Student: The site on UPF0235 protein DPC56_07235, from Methanobacteriales, mixes aromatic rings with acidic and basic side chains, largely on loops. How can a nanobody cover the greasy parts while accommodating the charges?

The target is: MGIREDSDGVLVDIEVSVGSSKFEIGDYNPWRERLEVKVKSPPSKGKANKELIKEFSNIFEKEVKIIHGIKSPYKTLRIKKINKSDFIKKLKLEKVIKRGSA

The starting nanobody is: EVQLVESGGGLVQPGGSLRLSCAASGRTSDIYLMAWYRQAPGKGRELVAGITDVGITKYADSVKGRFTISRDNAKNTLYLQMNSLRPEDTAVYYCAARLIYSRPPGGPEYIPFDYWGQGTLVTVSS

Folding the sequences together gives this model.
């Protein structure tokens, strides 16, 4: 699934929409296995990536890196020093993601 | 290891109903998504319906309002209630499962399923 943890933190697969009126972390799409994210930045080089890192770092108060998809709307973020359960709770994703397996 | 076994296929007249079942066994606690696919003669395999471990469903447009997917997590069984059957619903129907730890695809593609059943034939004919 698109939200995983390892010894370094949480990995999340996202799909980014650019040019929104506000930054927004939307719902998890279980069929695409991606967290939907809207950014204010226009579709220009690097601006969406900087906004993503800034906003996710502010929300979780942790270091955030883009580890895959630098030039794609389909990206993977690493959020350091958190676990999957805290990530799901912080973003209020319990309605679409069961903690652990089915 | 997960094993999937379908049942409930057969011959039915147009307008009739069938209920398909798929029994899952093995490491069933790791199953995140289950789905029904079908393959008609000379055609590719297509998604019919899917369901998550929390009950969120998805349907192909061609079956909306006629087919209902459901899942009994206690029995590890997936169901497909097929009503108002048409000749174009004739196909081999496959059960599929995706594990929670399976790696997502790197792009916009549909999610690949990890395990597949052998299929059950549904024939809708006069």
């Amino acid at each position: 699934m698109g939200i995983r943890e390892d010894s370094d933190g949480v990995l999340v697969d996202i799909e980014v929409s650019v040019g929104s009126s506000k930054f927004e972390i939307g719902d998890y799409n279980p069929w695409r296995e991606r967290l939907e994210v809207k950014v204010k930045s226009p579709p220009s080089k690097g601006k969406a990536n900087k906004e993503l890192i800034k906003e996710f770092s502010n929300i979780f108060e942790k270091e955030v890196k883009i580890i895959h998809g630098i030039k794609s709307p389909y990206k993977t973020l690493r959020i350091k020093k958190i676990n999957k359960s805290d990530f799901i709770k912080k973003l209020k994703l319990e309605k679409v993601i069961k903690r652990g397996s089915a | 290891e997960v094993q999937l076994v379908e049942s409930g296929g057969g011959l039915v007249q147009p307008g009739g109903s069938l209920r398909l079942s798929c029994a899952a066994s093995g490491r069933t606690s790791d199953i995140y998504l289950m789905a029904w696919y079908r393959q008609a003669p000379g055609k590719g395999r297509e998604l019919v319906a899917g369901i998550t471990d929390v009950g969120i469903t998805k349907y192909a447009d061609s079956v909306k309002g006629r087919f209902t997917i459901s899942r009994d997590n206690a029995k590890n069984t997936l169901y497909l209630q097929m009503n108002s059957l048409r000749p174009e619903d004739t196909a081999v129907y496959y059960c599929a499962a995706r594990l929670i730890y399976s790696r997502p695809p790197g792009g916009p593609e549909y999610i690949p399923f990890d395990y597949w059943g052998q299929g059950t034939l549904v024939t809708v004919s006069s």

Tutor: With each chain numbered sequentially, not by an antibody scheme, CDR2 starts against target P30, W31, V96 and K98, while CDR3 reaches target M1, W31, R32, E33 and Y74. All structures and effects on binding here are a model's predictions, plausible but unmeasured.

Student: Take L33I/G106Y. In CDR1, L33 grazes target P30, W31 and E33; in CDR3, G106 has no steady partner.

Tutor: Predicted affinity increases, and this candidate becomes the reference, our best so far. I33 rests against target W31 and Y106 against target Y74. Either could help by burying aromatic surface.

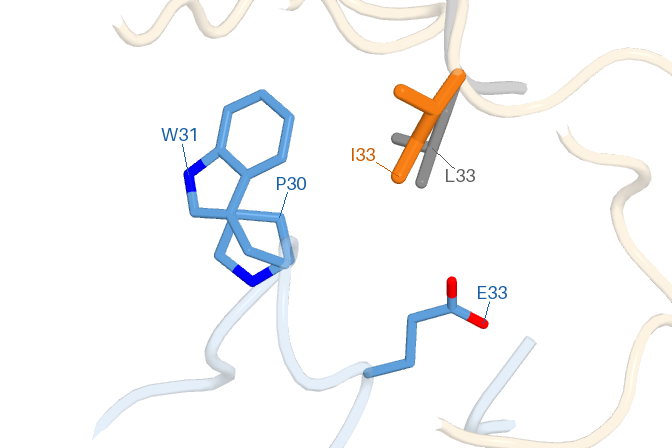
L33I beside target P30, W31 and E33, with the old side chain gray, the new one orange and target residues blue. Only one of the repeated predictions is pictured each time, with dashes for its possible hydrogen bonds; the description keeps to bonds found in a majority of the models.

Student: Building on that, what about T52W/P105W? Binder T52 touches target W31, and binder P105 meets target R32 and E33.

Tutor: It ranks far lower, with no reliable placement of the binder. Two bulky indoles may be more than these positions can hold.

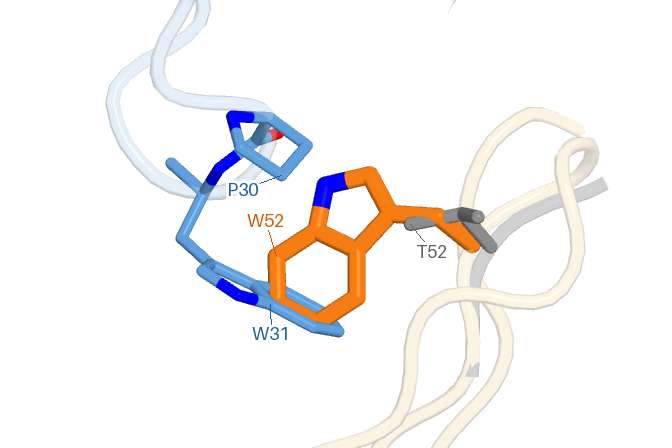
T52W overlaid on the reference pose, with target P30 and W31.

Student: And R103P/Y106R? Binder R103 has no lasting contact, while Y106 leans on target Y74.

Tutor: Predicted binding is stronger, so both edits enter the reference. R106 forms a backbone hydrogen bond with target R34, and binder P108 gains one with target R32. Binder I33 and Y110 pick up target P30 and W31, respectively. P103 stays unpartnered, but may stiffen CDR3 usefully.

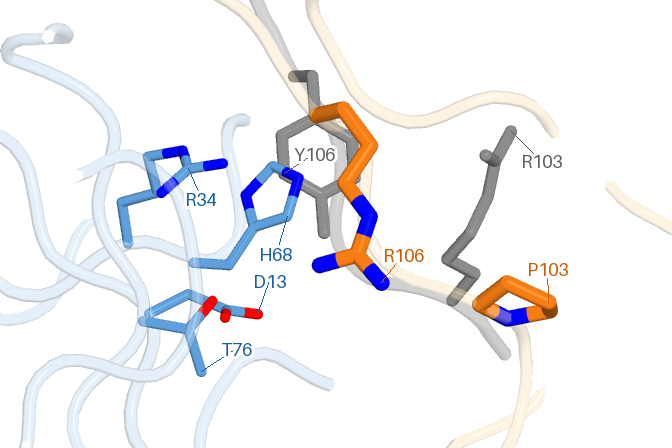
R103P/Y106R with target D13, R34, H68 and T76, the old binder overlaid on the new pose.

Student: R98K/Y110G alters CDR3's salt bridge to target E33 and its ring against target W31 and R32. What follows?

Tutor: The predicted effect is strongly negative. K98 keeps the bridge, but G110 loses contact, and binder I111 loses its backbone hydrogen bond to target W31. Preserving the charge is apparently not enough here.

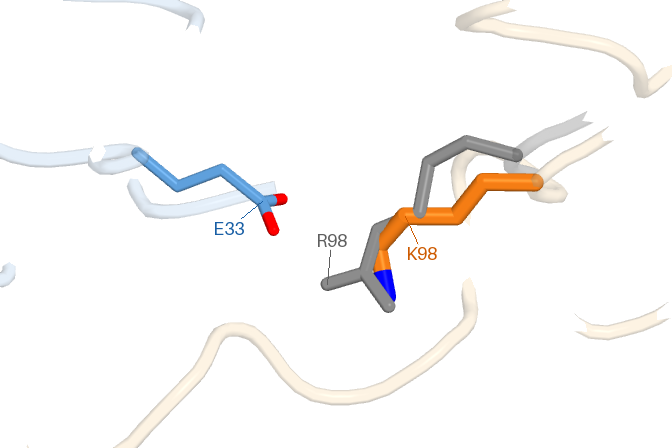
R98K beside target E33.

Student: What of G50M/G107E? Binder G50 brushes target W31, and G107 brushes target R34 and Y74.

Tutor: This candidate comes out far behind in the prediction, and its pose is uncertain. Either glycine may allow a tight fit or backbone bend that larger residues cannot.

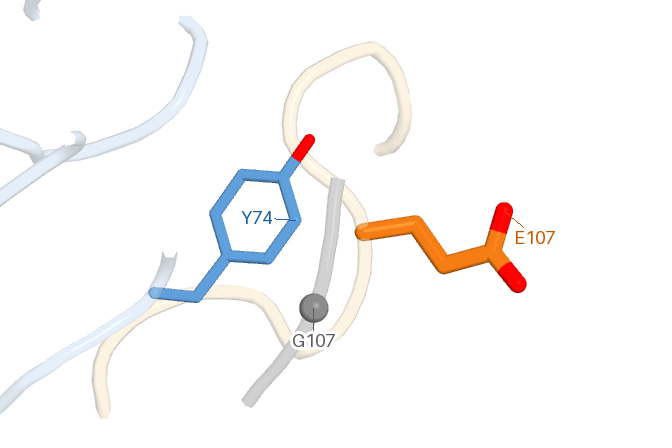
G107E overlaid on the reference pose, with target Y74.

Student: Y101S/Y110G removes two CDR3 rings, one against target A102, the other against target W31 and R32. How does it fare?

Tutor: Predicted affinity is essentially unchanged, and the reference stays. S101 has no stable partner, and G110 only skims target W31. Both rings seem dispensable, which casts suspicion on R98K in the earlier pair without isolating it.

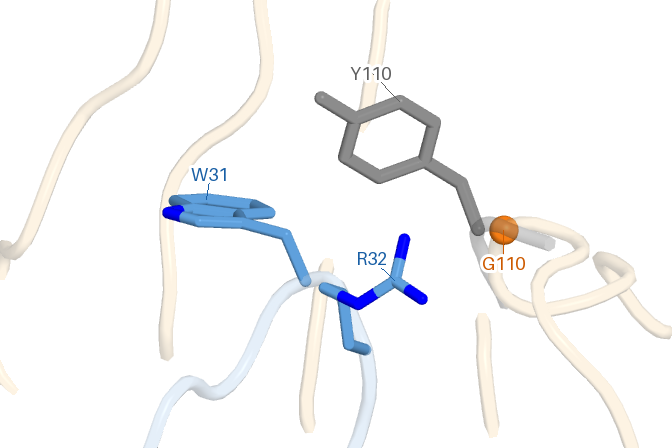
Y110G beside target W31 and R32.

Student: And V54A/R106P? In CDR2, V54 lies against target V96 and K98; R106 has its hydrogen bond to target R34.

Tutor: Predicted binding is weaker. A54 meets target I97 instead, P106 has no regular contact, and binder P105 also loses a backbone hydrogen bond to target R34. Reduced hydrophobic cover or a reshaped CDR3 could be responsible.

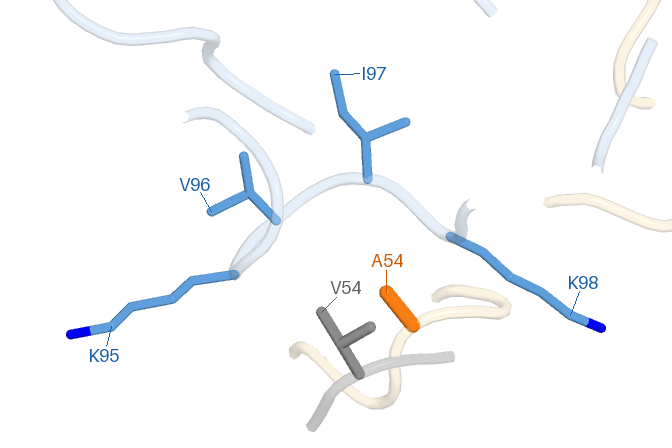
V54A among target K95, V96, I97 and K98.

Student: Consider I33L/R98F. Binder I33 covers target P30 and W31, and R98 pairs with target E33.

Tutor: Predicted affinity decreases sharply, and no dependable pose emerges. Leucine is compatible with the starting interface, so the likelier cause is phenylalanine, which cannot form the salt bridge.

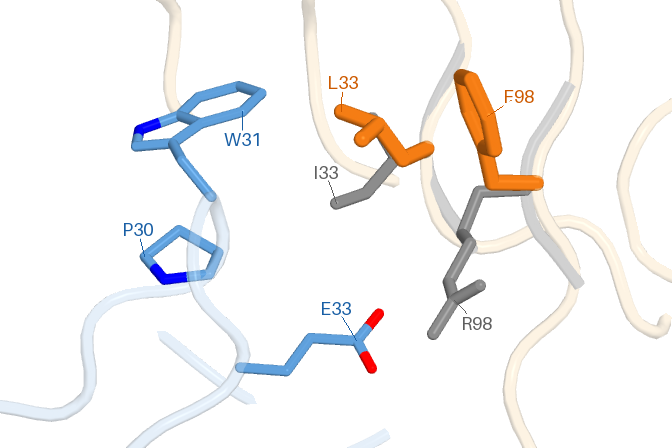
I33L/R98F overlaid on the reference pose, with target P30, W31 and E33.

Student: What about P108Q/E109Y? Binder P108 sits on target Y74 and has a backbone hydrogen bond with target R32, which E109 scarcely reaches.

Tutor: It ranks much lower. Q108 merely brushes target R32, and Y109 finds no steady partner. Proline may supply both a nonpolar face and the backbone shape for that bond.

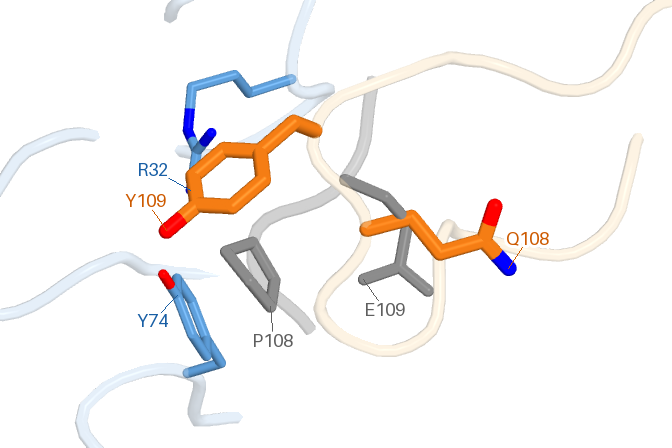
P108Q/E109Y beside target R32 and Y74.

Student: And T52I/R106I? Binder T52 contacts target P30 and W31, while R106 bonds to target R34.

Tutor: Predicted binding is far weaker. I52 keeps both partners, but I106 loses the hydrogen bond, and binder P108 leaves target Y74. A branched side chain may distort CDR3, though losing threonine's hydroxyl could matter too.

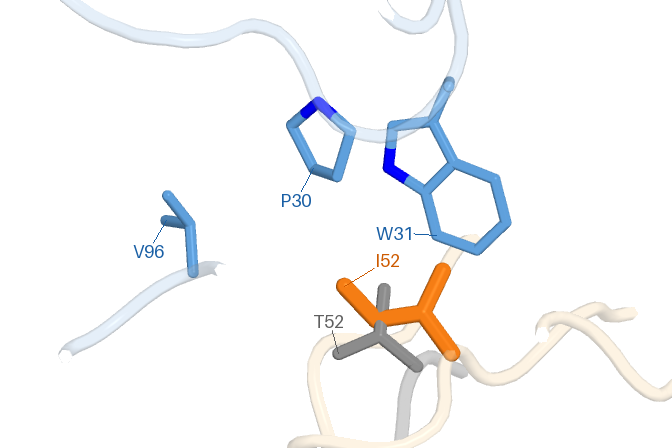
T52I beside target P30, W31 and V96.

Student: G50L/P108M replaces the glycine near target W31 and the proline engaging target R32 and Y74. What happens?

Tutor: There is a large negative predicted effect, with no trustworthy pose. Crowding at binder position 50 and a looser CDR3 are both plausible.

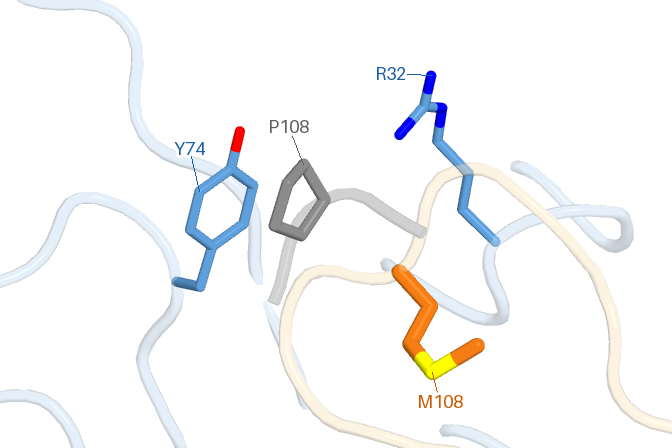
P108M overlaid on the reference pose, with target R32 and Y74.

Student: How about V54L/I111V? Binder V54 touches target V96 and K98; I111 lies along target W31, R32 and E33, bonding to the W31 backbone.

Tutor: The ranking is about level, so the reference stands. V111 keeps those contacts, and L54 adds target I97. Both positions seem to tolerate modest aliphatic changes.

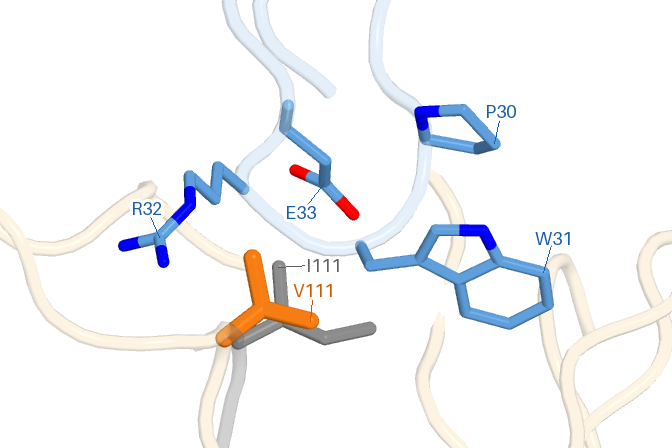
I111V beside target P30, W31, R32 and E33.

Student: And I56V/G107W? In CDR2, I56 presses on target V96, while binder G107 just reaches target R34 and Y74.

Tutor: This comes out behind in the prediction. W107 settles against target Y74, but V56 hardly reaches target V96, and binder Y110 leaves target W31 and R32. The new aromatic contact may not repay those losses.

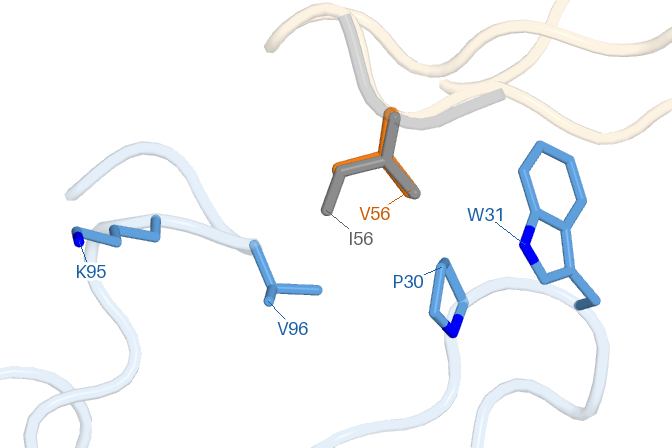
I56V among target P30, W31, K95 and V96.

Student: What does R98Y/Y110D do, given R98's bridge to target E33 and Y110's contact with target W31 and R32?

Tutor: Predicted affinity decreases greatly, and the binder's placement is unresolved. Removing a cation while adding an anion probably suits the area around target E33 poorly.

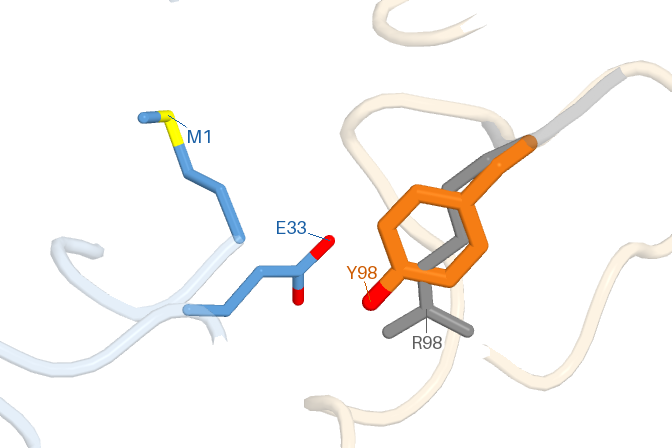
R98Y overlaid on the reference pose, with target M1 and E33.

Student: Take K58S/P105E. In CDR2, K58 flanks target W31; binder P105 makes a backbone hydrogen bond with target R34.

Tutor: The candidate ranks far lower. S58 still meets target W31, but E105 holds no steady contact, and binder P104 loses target D13. Loop shape may matter more than offering an acid to the target's arginines.

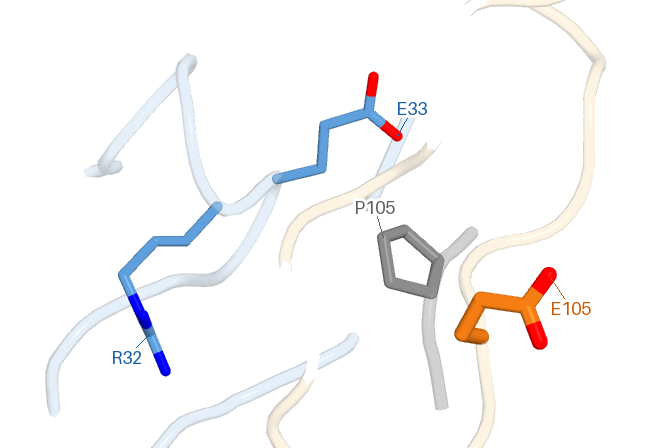
P105E beside target R32 and E33.

Student: And R106Y/Y110P? Binder R106 bonds to target R34, and Y110 rests on target W31 and R32.

Tutor: The predicted effect is positive, making this the reference. Y106 now lies against target H68, and binder P104 gains target G2 and E33. P110 has no steady partner, and binder I111 loses its hold on target W31. The new packing, perhaps with a stiffer loop, seems to outweigh those losses.

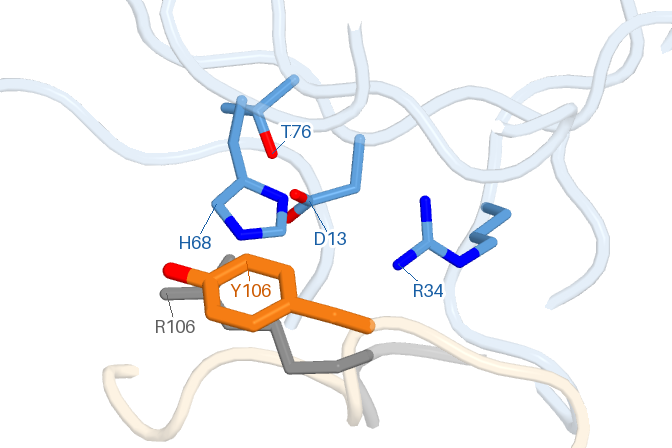
R106Y among target D13, R34, H68 and T76.

Student: What about P104K/P108I? Binder P104 nestles among target G2, D13, E33 and R34, and P108 meets target Y74.

Tutor: Predicted binding is much weaker. Neither replacement keeps a stable contact, and binder S102 and P105 lose their backbone hydrogen bonds to target M1 and R34. One or both prolines probably hold CDR3 in shape.

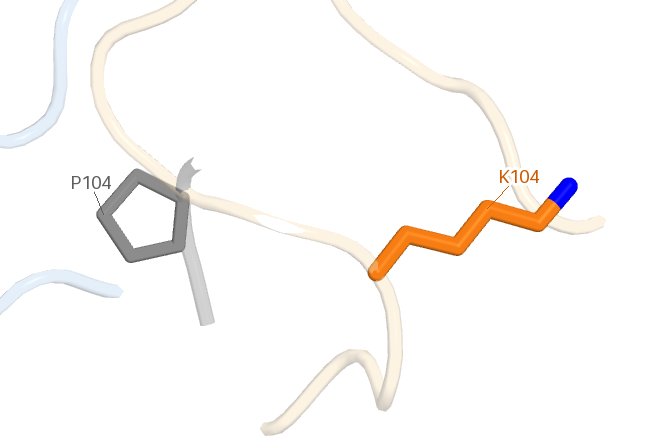
P104K, with the old binder overlaid on the new pose and no target residue near enough to draw.

Student: Which candidate ranks highest overall?

Tutor: The one carrying L33I/R103P/G106Y/Y110P relative to the start. It comes out far ahead of the starting nanobody in the prediction, with a confidently modelled interface.

Its sequence is: EVQLVESGGGLVQPGGSLRLSCAASGRTSDIYIMAWYRQAPGKGRELVAGITDVGITKYADSVKGRFTISRDNAKNTLYLQMNSLRPEDTAVYYCAARLIYSPPPYGPEPIPFDYWGQGTLVTVSS

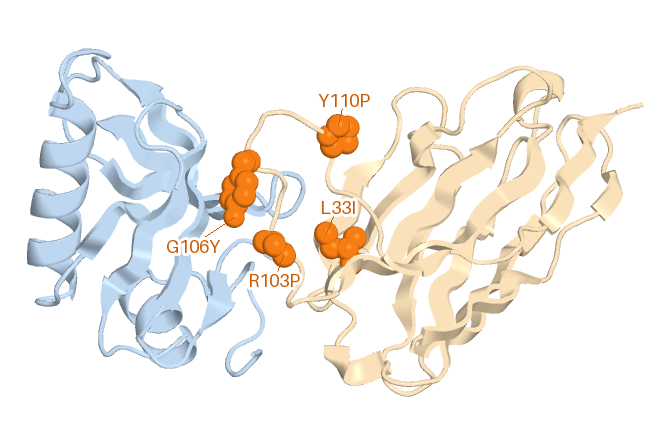
The final complex, with the target pale blue, the binder pale orange and side chains that differ from the start as orange spheres.

Student: So what does this target want from a binder?

Tutor: The predictions favor compact packing around target W31 from binder I33, T52, I56 and K58, with aliphatic side chains at binder 54 and 56 large enough to reach target V96. They favor arginine at binder 98 opposite target E33, and backbone pairing of binder I100 and S102 with target M1. They also favor a proline-rich CDR3, with P104 and P105 by target R34, P108 on target Y74, and tyrosine at 106 against target H68. Binder 110 needs no aromatic ring.

They argue against enlarging binder G50 or T52, shrinking V54 or I56, and replacing R98 or the contacting prolines. Since the edits come in pairs, each single-position preference remains an inference.